The target is GABA(A) receptor-associated protein b: MTTTNSTEESSSGRSINTPEITQQRDPLLHLVAMKFQYKEEHPFEKRRSEGEKIRKKYPDRVPVIVEKAPKARIGDLDKKKYLVPSDLTVGQFYFLIRKRIHLRAEDALFFFVNNVIPPTSATMGLLYQEHHEEDFFLYIAYSDESVYGK

The starting design is a 64-residue minibinder: NEESEEEEEEGFTTFGKLLIFIFIKEHGNILIERAPERLQEIMDSDLSDSTKLKLLEELYKENQ

A model of the two together, with the target as the first chain:
């Protein structure tokens, strides 16, 4: 089963019949899937069970995993799993995370959700509704750089 | 951890006092105007920060 899914999406190895690929698409390197250590440490079924339970118990809160982006040169968070009010704005969440990693006012901080920087005026509830994964968690990476993984 | 600005709920970190601070900064004026006694009672209580925040949110919804 393994060859089918990789060849369909990979564009390497074409023939005259080209495939696909074409391309040197250097922008595609910015679209590498975001990686979260939390998912490697916790099986999907356990994450989904927990996320579903917490959403039912606290319908006005959203569960969020927050991790440092690869290669980021910024302080670590000591906890990855957060429960925040749905009506908290992304800008207010920036404030909370900055305080927790002890950033100074001049230190840069960027969030990434599905490889894009979310708008600060959105609420965490809207972000959750639009971007939660099938385990019922919202995943956010943070970095000192405005491009994920750099 | 009592001196931290966090509290845990079901194994999740909830930011504790910082969430209360943000809530009061955003909504405290209306609560002081419309429900000052209950606001004071909540803020002076020995309840957890998570419980305080929930009560403050309910109070705000009742008074806006």
């Amino acid at each position: 089963m393994t060859t089918t899914n990789s060849t369909e999406e990979s564009s390497s190895g074409r023939s005259i019949n080209t495939p696909e690929i074409t391309q040197q698409r250097d922008p595609l390197l910015h679209l590498v899937a975001m990686k979260f250590q939390y998912k490697e440490e916790h099986p999907f079924e356990k994450r989904r069970s927990e996320g579903e339970k917490i959403r039912k118990k606290y319908p006005d809160r959203v569960p969020v995993i927050v991790e440092k982006a690869p290669k980021a040169r910024i302080g670590d968070l000591d906890k990855k799993k957060y429960l925040v009010p749905s009506d908290l704005t992304v800008g207010q969440f920036y404030f909370l995370i900055r305080k927790r990693i002890h950033l100074r006012a001049e230190d840069a901080l960027f969030f990434f959700v599905n490889n894009v920087i979310p708008p600060t005026s959105a609420t965490m509830g809207l972000l959750y509704q639009e971007h939660h994964e099938e385990d019922f968690f919202l995943y956010i990476a943070y970095s000192d750089e405005s491009v994920y993984g750099k | 951890n009592e001196e931290s600005e966090e509290e845990e709920e079901e194994g999740f970190t909830t930011f504790g006092k910082l969430l209360i601070f943000i809530f009061i900064k955003e909504h405290g004026n209306i609560l002081i105007e419309r429900a000052p006694e209950r606001l004071q009672e909540i803020m002076d209580s020995d309840l957890s920060d998570s419980t305080k925040l929930k009560l403050l949110e309910e109070l705000y919804k009742e008074n806006q």

The site has two hydrophobic patches. Binder F12 lies in one, among target I54, P63, L83 and F137. Binder F15 lies in the other, against target Y82, V84, F93 and L96, with binder L18, L19 and I22 covering the surface nearby. Between the two phenylalanines, binder T13 pairs its backbone with target K81 and L83. Around the rim, binder glutamates meet target K57, K79 and R100.

All structures and binding changes here come from a computational model assessing predicted interfaces, and none is measured. Each variant is made from the baseline, the best design so far, and compared with it.

## Variant 1: position 53

The mutation modeled here is L to T at position 53, and it appears to leave binding unaffected. In the binder's third helix, L53 only grazes target R61 and P85, and threonine still grazes R61. There is probably little contact to lose. The starting design remains the baseline.

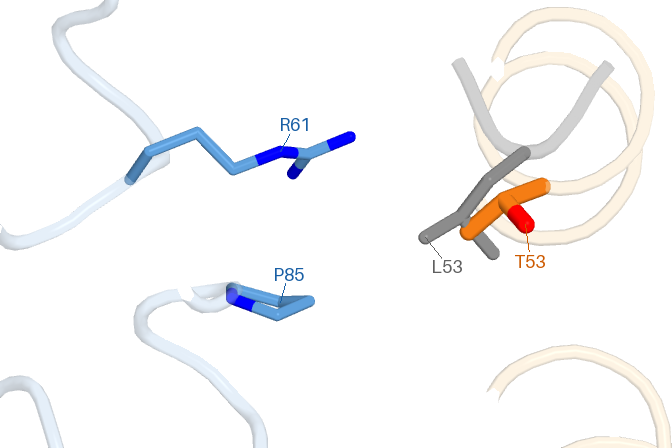
L to T at position 53 beside target R61 and P85, with the old side chain gray, the new one orange and target residues blue. Each close-up shows one of several predicted models, with close polar atoms joined by dashes; only those that persist from model to model count as bonds in the text.

## Variant 2: positions 19 and 54

Against the baseline, the variant with L to F at position 19 and K to M at position 54 loses on predicted affinity. Binder L19, in the first helix, rests on target P85 and L88, while binder K54 hardly reaches target R61. The variant cannot be placed reliably on the target, so there are no new contacts to interpret. A ring may be too bulky at position 19, but neither mutation is tested alone. Both are dropped.

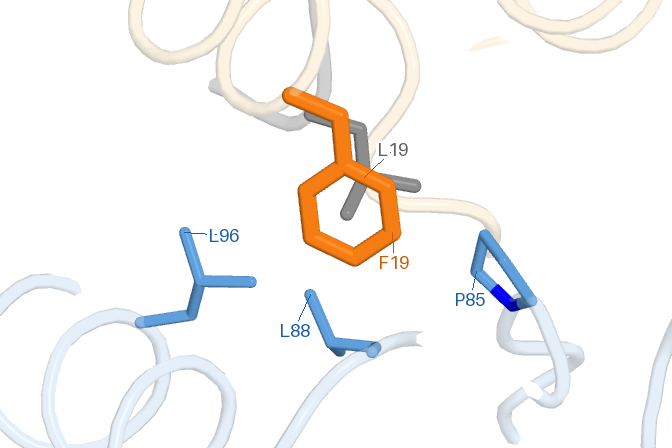
L to F at position 19, with target P85, L88 and L96.

## Variant 3: positions 6 and 49

The binder bearing E to D at position 6 and D to N at position 49 is predicted to stick better than the baseline. The shorter acid at loop position 6 keeps the salt bridge to target R100, though it also comes near the like charge of target D78. Position 49, in the third helix, has no steady contact before or after. These contacts do not explain the gain. Both mutations are carried forward.

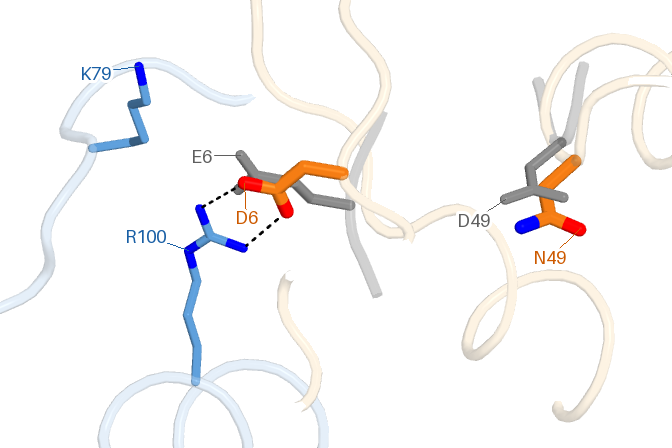
E to D at position 6 and D to N at position 49, with target K79 and R100.

## Variant 4: positions 18 and 22

Modeled together, L to D at position 18 and I to L at position 22 appear to leave binding about the same. Binder D18 keeps leucine's contacts with target L96 and K99 and adds a salt bridge to that lysine. Binder L22 covers target Q92, F95 and L96 as isoleucine does, and binder F15 gains contact with target I97. The added contacts bring no net benefit, perhaps because the mutations offset each other. The baseline stands.

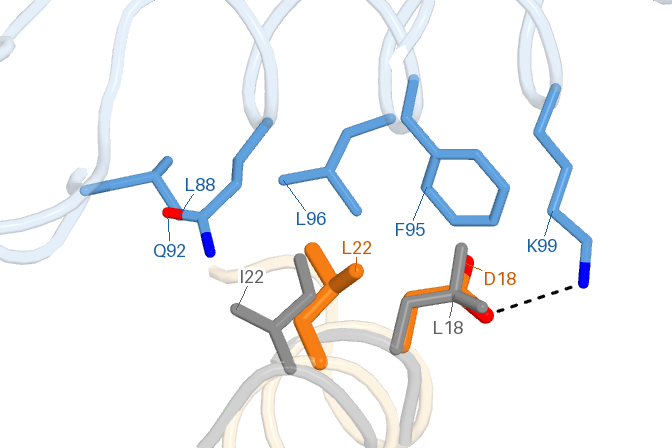
L to D at position 18 and I to L at position 22, with target Q92, F95, L96 and K99.

## Variant 5: position 57

The variant with E to K at position 57 beats the baseline on predicted affinity. In the third helix, binder E57 pairs with target R61 but sits close to the acidic target D60. Lysine forms a salt bridge with target D87 instead. Exchanging one ion pair for another while shedding a repulsion plausibly accounts for the gain. The mutation is kept.

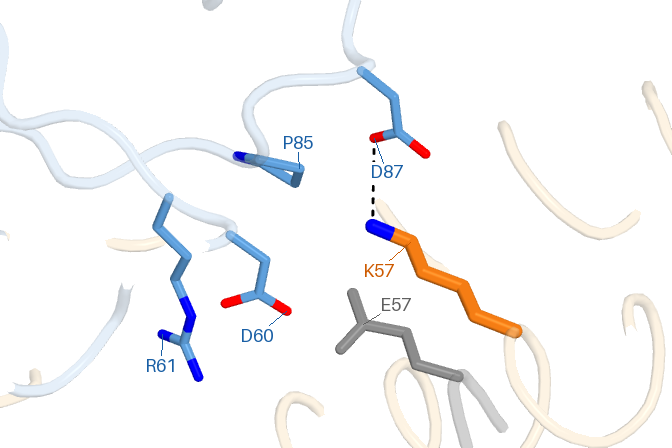
E to K at position 57, with target D60, R61 and D87.

## Variant 6: position 22

With I to A at position 22, the binder is expected to hold the target less well than the baseline does. Isoleucine reaches from the first helix to target Q92, F95 and L96, whereas alanine makes no lasting contact. A methyl group seems too short to cover this largely nonpolar surface, and isoleucine stays.

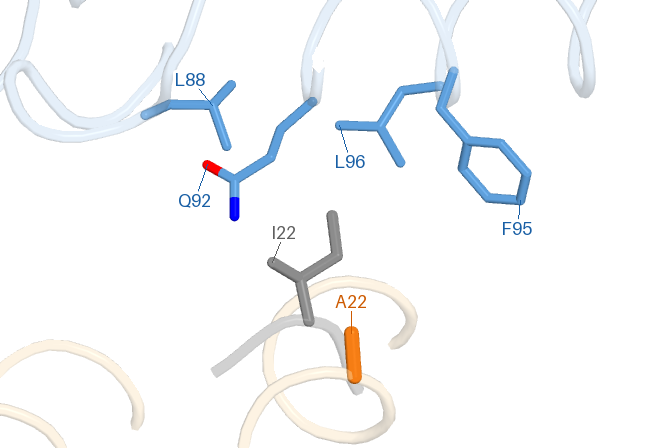
I to A at position 22, with target Q92, F95 and L96.

## Variant 7: positions 5 and 15

Here the modeled mutations are E to N at position 5 and F to I at position 15, and they appear to impair binding severely. Position 5 has no steady contact in either form. Binder I15 retains target Y82, F93 and L96 but exchanges V84 for R100, while binder L19 picks up target L96. The likelier cause is position 15, where a branched side chain may fill the patch less well than a flat ring, although the pair leaves this unproven. Neither is kept.

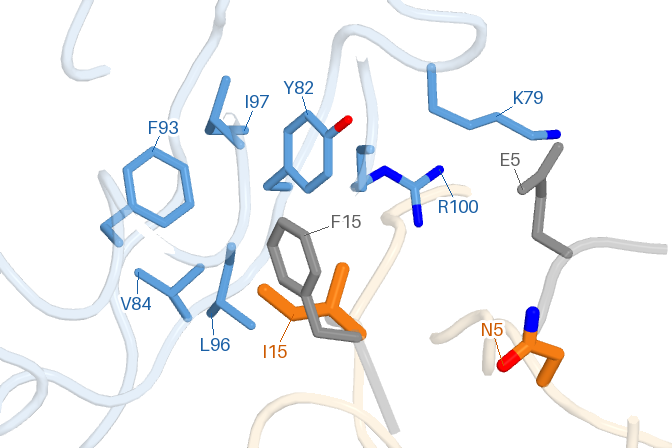
F to I at position 15 and E to N at position 5, with target residues including Y82, V84, F93, L96 and R100.

## Variant 8: positions 8 and 9

Against the baseline, the variant with E to Q at position 8 and E to K at position 9 ties on predicted affinity. Binder Q8 gives up a salt bridge to target K79. Binder K9 gives up one to target R61, and lies against target Y58 and R61 despite the arginine's like charge. These loop salt bridges may be worth little, or the new packing may compensate. The baseline is unchanged.

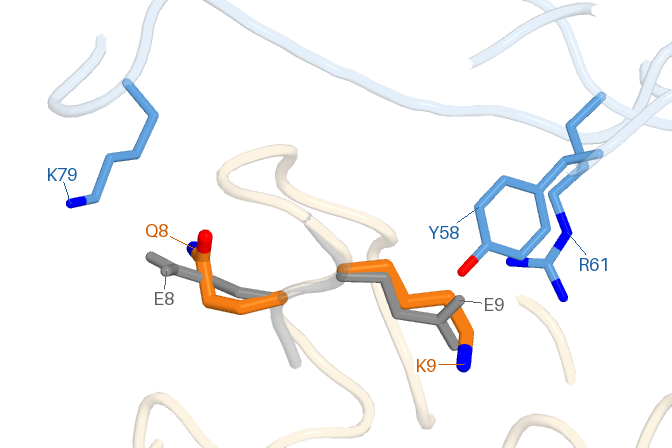
E to Q at position 8 and E to K at position 9, with target Y58, R61 and K79.

## Variant 9: position 30

The binder bearing I to L at position 30 is predicted to stick about as well as the baseline. Neither isomer makes steady contact with the target from this spot in the first helix, which fits a neutral result. Isoleucine is retained.

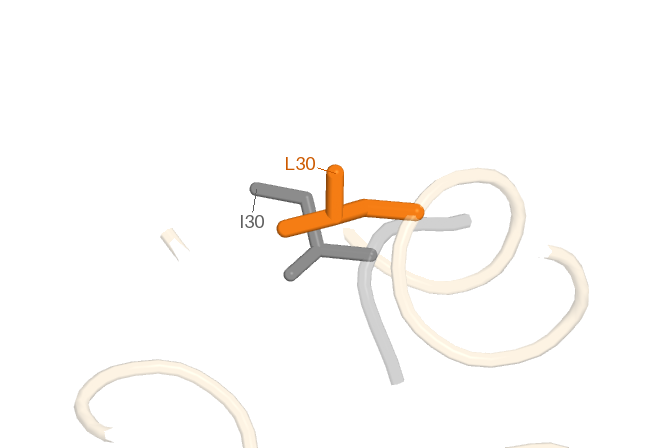
I to L at position 30, with no target residue near enough to draw.

## Variant 10: position 18

Modeled alone, L to D at position 18 appears to enhance binding. Aspartate again preserves the contacts with target L96 and K99 and adds a salt bridge to K99. An acid seems to suit this border between hydrophobic surface and positive charge. The tie in variant 4 may therefore reflect a cost of leucine at position 22, though the baseline has also gained binder K57 since then. D18 joins the baseline.

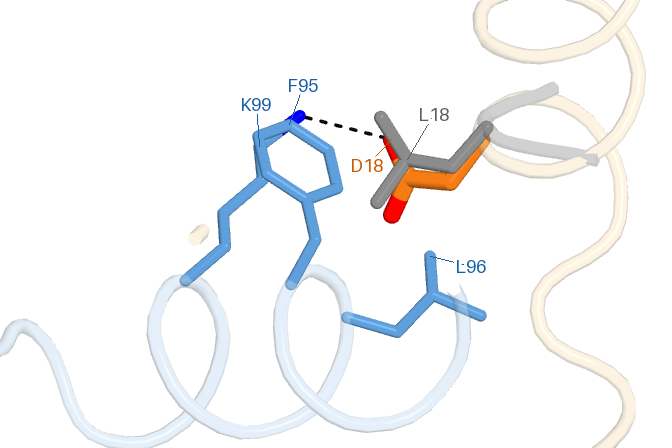
L to D at position 18, with target F95, L96 and K99.

## Variant 11: position 26

The variant with E to Q at position 26 matches the baseline on predicted affinity. Acid and amide both hydrogen-bond from the first helix to target Q92, so this contact apparently needs no charge. The mutation is not adopted.

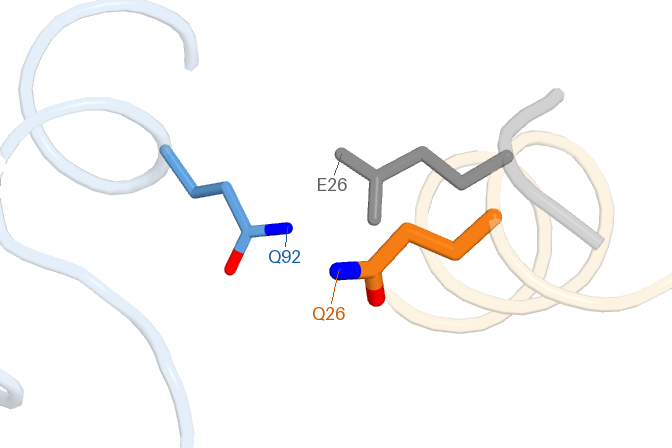
E to Q at position 26, with target Q92.

## Variant 12: positions 9 and 26

Carrying E to D at position 9 and E to R at position 26, the binder is predicted to stick worse than the baseline. Binder D9 keeps the salt bridge to target R61 and adds packing and a hydrogen bond with target Y58. Binder R26 loses the hydrogen bond to target Q92 and only brushes that residue and target T89. The contacts point toward the arginine as the cost, without isolating it. Both mutations are discarded.

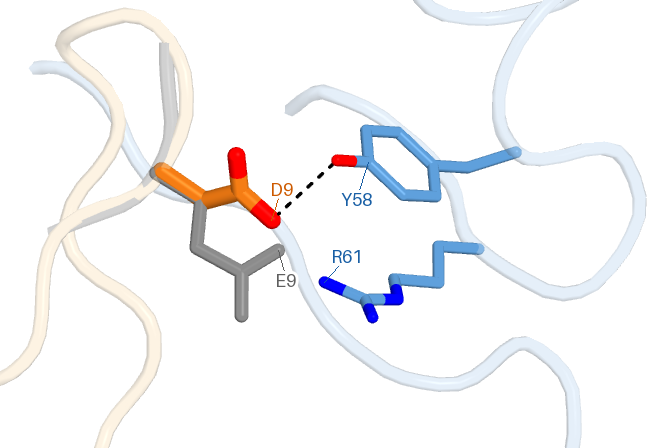
E to D at position 9, with target Y58 and R61.

## Variant 13: position 1

What is modeled in this case is N to Q at position 1, and binding appears unaffected. The binder's first residue has no stable target contact with either amide. The baseline stays as it is.

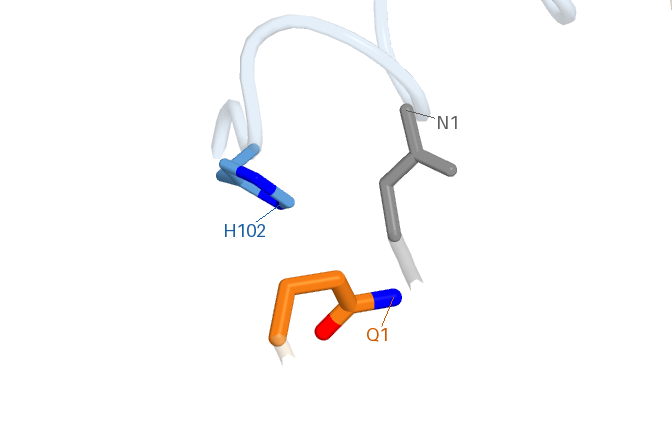
N to Q at position 1, with target H102 and the old binder laid onto the new pose.

## Variant 14: positions 9 and 12

Against the baseline, the variant with E to T at position 9 and F to W at position 12 wins on predicted affinity by a wide margin. Binder T9 rests on target Y58, replacing the salt bridge to target R61. Binder W12 keeps all of phenylalanine's partners, reaches target I65 and hydrogen-bonds to target E50. The larger indole, with its NH donor, plausibly suits a hydrophobic pocket with an acid at its edge, but its contribution cannot be separated from threonine's.

The pose also shifts. Binder I20 now meets target K99, and binder F21 meets target P85 and L96. Binder F15 loses target V84, and binder D18 loses both its packing against target L96 and its salt bridge to target K99. Both mutations are carried forward.

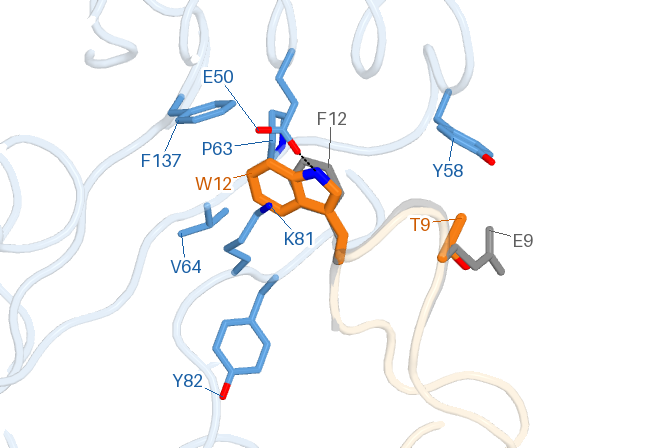
F to W at position 12 and E to T at position 9, with target E50, Y58, P63, K81, Y82 and F137.

## Variant 15: position 10

The binder bearing E to D at position 10 is expected to stick about as well as the baseline. The shorter acid keeps the salt bridge to target K57, and trades packing against target I54 and K57 for a hydrogen bond to target Y58. Elsewhere, binder D44 loses its hydrogen bond to the backbone of target A105. Gains and losses may roughly cancel, and glutamate stays.

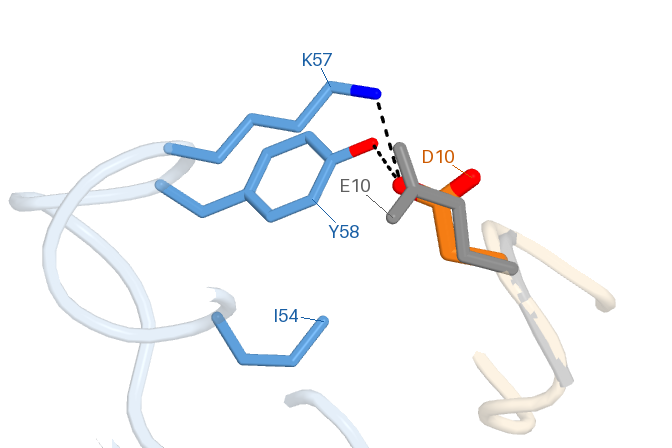
E to D at position 10, with target I54, K57 and Y58.

## Variant 16: positions 15 and 24

In the model, F to Y at position 15 with I to V at position 24 appears to impair binding. Binder F15 touches target Y82, F93, L96 and R100, but tyrosine keeps only Y82. Binder V24 preserves isoleucine's contacts with target Q92 and L96. Binder K25 gains target L88, while binder N29 loses its packing against target T89 and binder D44 its hydrogen bond to target A105. A hydroxyl may be poorly tolerated in this nonpolar patch, though valine could contribute too. Neither is kept.

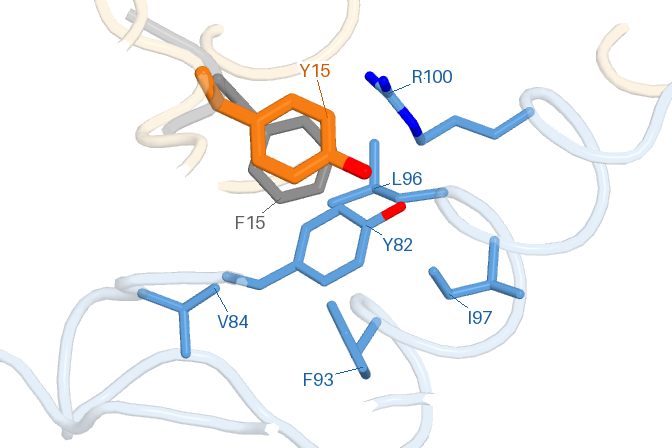
F to Y at position 15, with target Y82, F93, L96 and R100.

## The resulting design

The best design overall is variant 14: NEESEDEETEGWTTFGKDLIFIFIKEHGNILIERAPERLQEIMDSDLSNSTKLKLLKELYKENQ

It carries E to D at position 6, E to T at position 9, F to W at position 12, L to D at position 18, D to N at position 49 and E to K at position 57. It is predicted to bind far better than the starting design, and its interface is modeled with confidence.

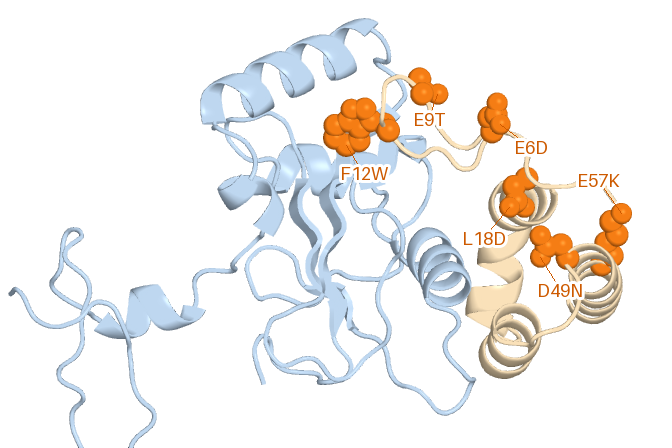
The whole final complex, with the target pale blue, the binder pale orange and side chains that differ from the start as orange spheres.

## What this target wants

The predictions favor two aromatic side chains on a loop that pairs its backbone, at binder T13, with the target's strand. At binder position 12 they favor tryptophan, tested together with threonine at 9. At position 15 they favor phenylalanine, as variants containing isoleucine or tyrosine there both fare worse.

Next to this loop, the predictions favor substantial hydrophobic side chains over target P85, F95 and L96. Binder L19 and I22 supply them in the earlier pose, and F21, I24, I32, L39 and M43 in the final one. At the rim, the final model pairs binder E10 with target K57, binder K25 with target D87 and binder D44 with target R98. Aspartate at binder position 18 and lysine at 57 each improve predicted binding when introduced, although their salt bridges are absent from the final pose.

Besides those replacements for F15, the predictions discourage trimming binder position 22 to alanine in the earlier pose. Less certainly, since each comes with a second mutation, they also discourage phenylalanine at 19 and arginine at 26.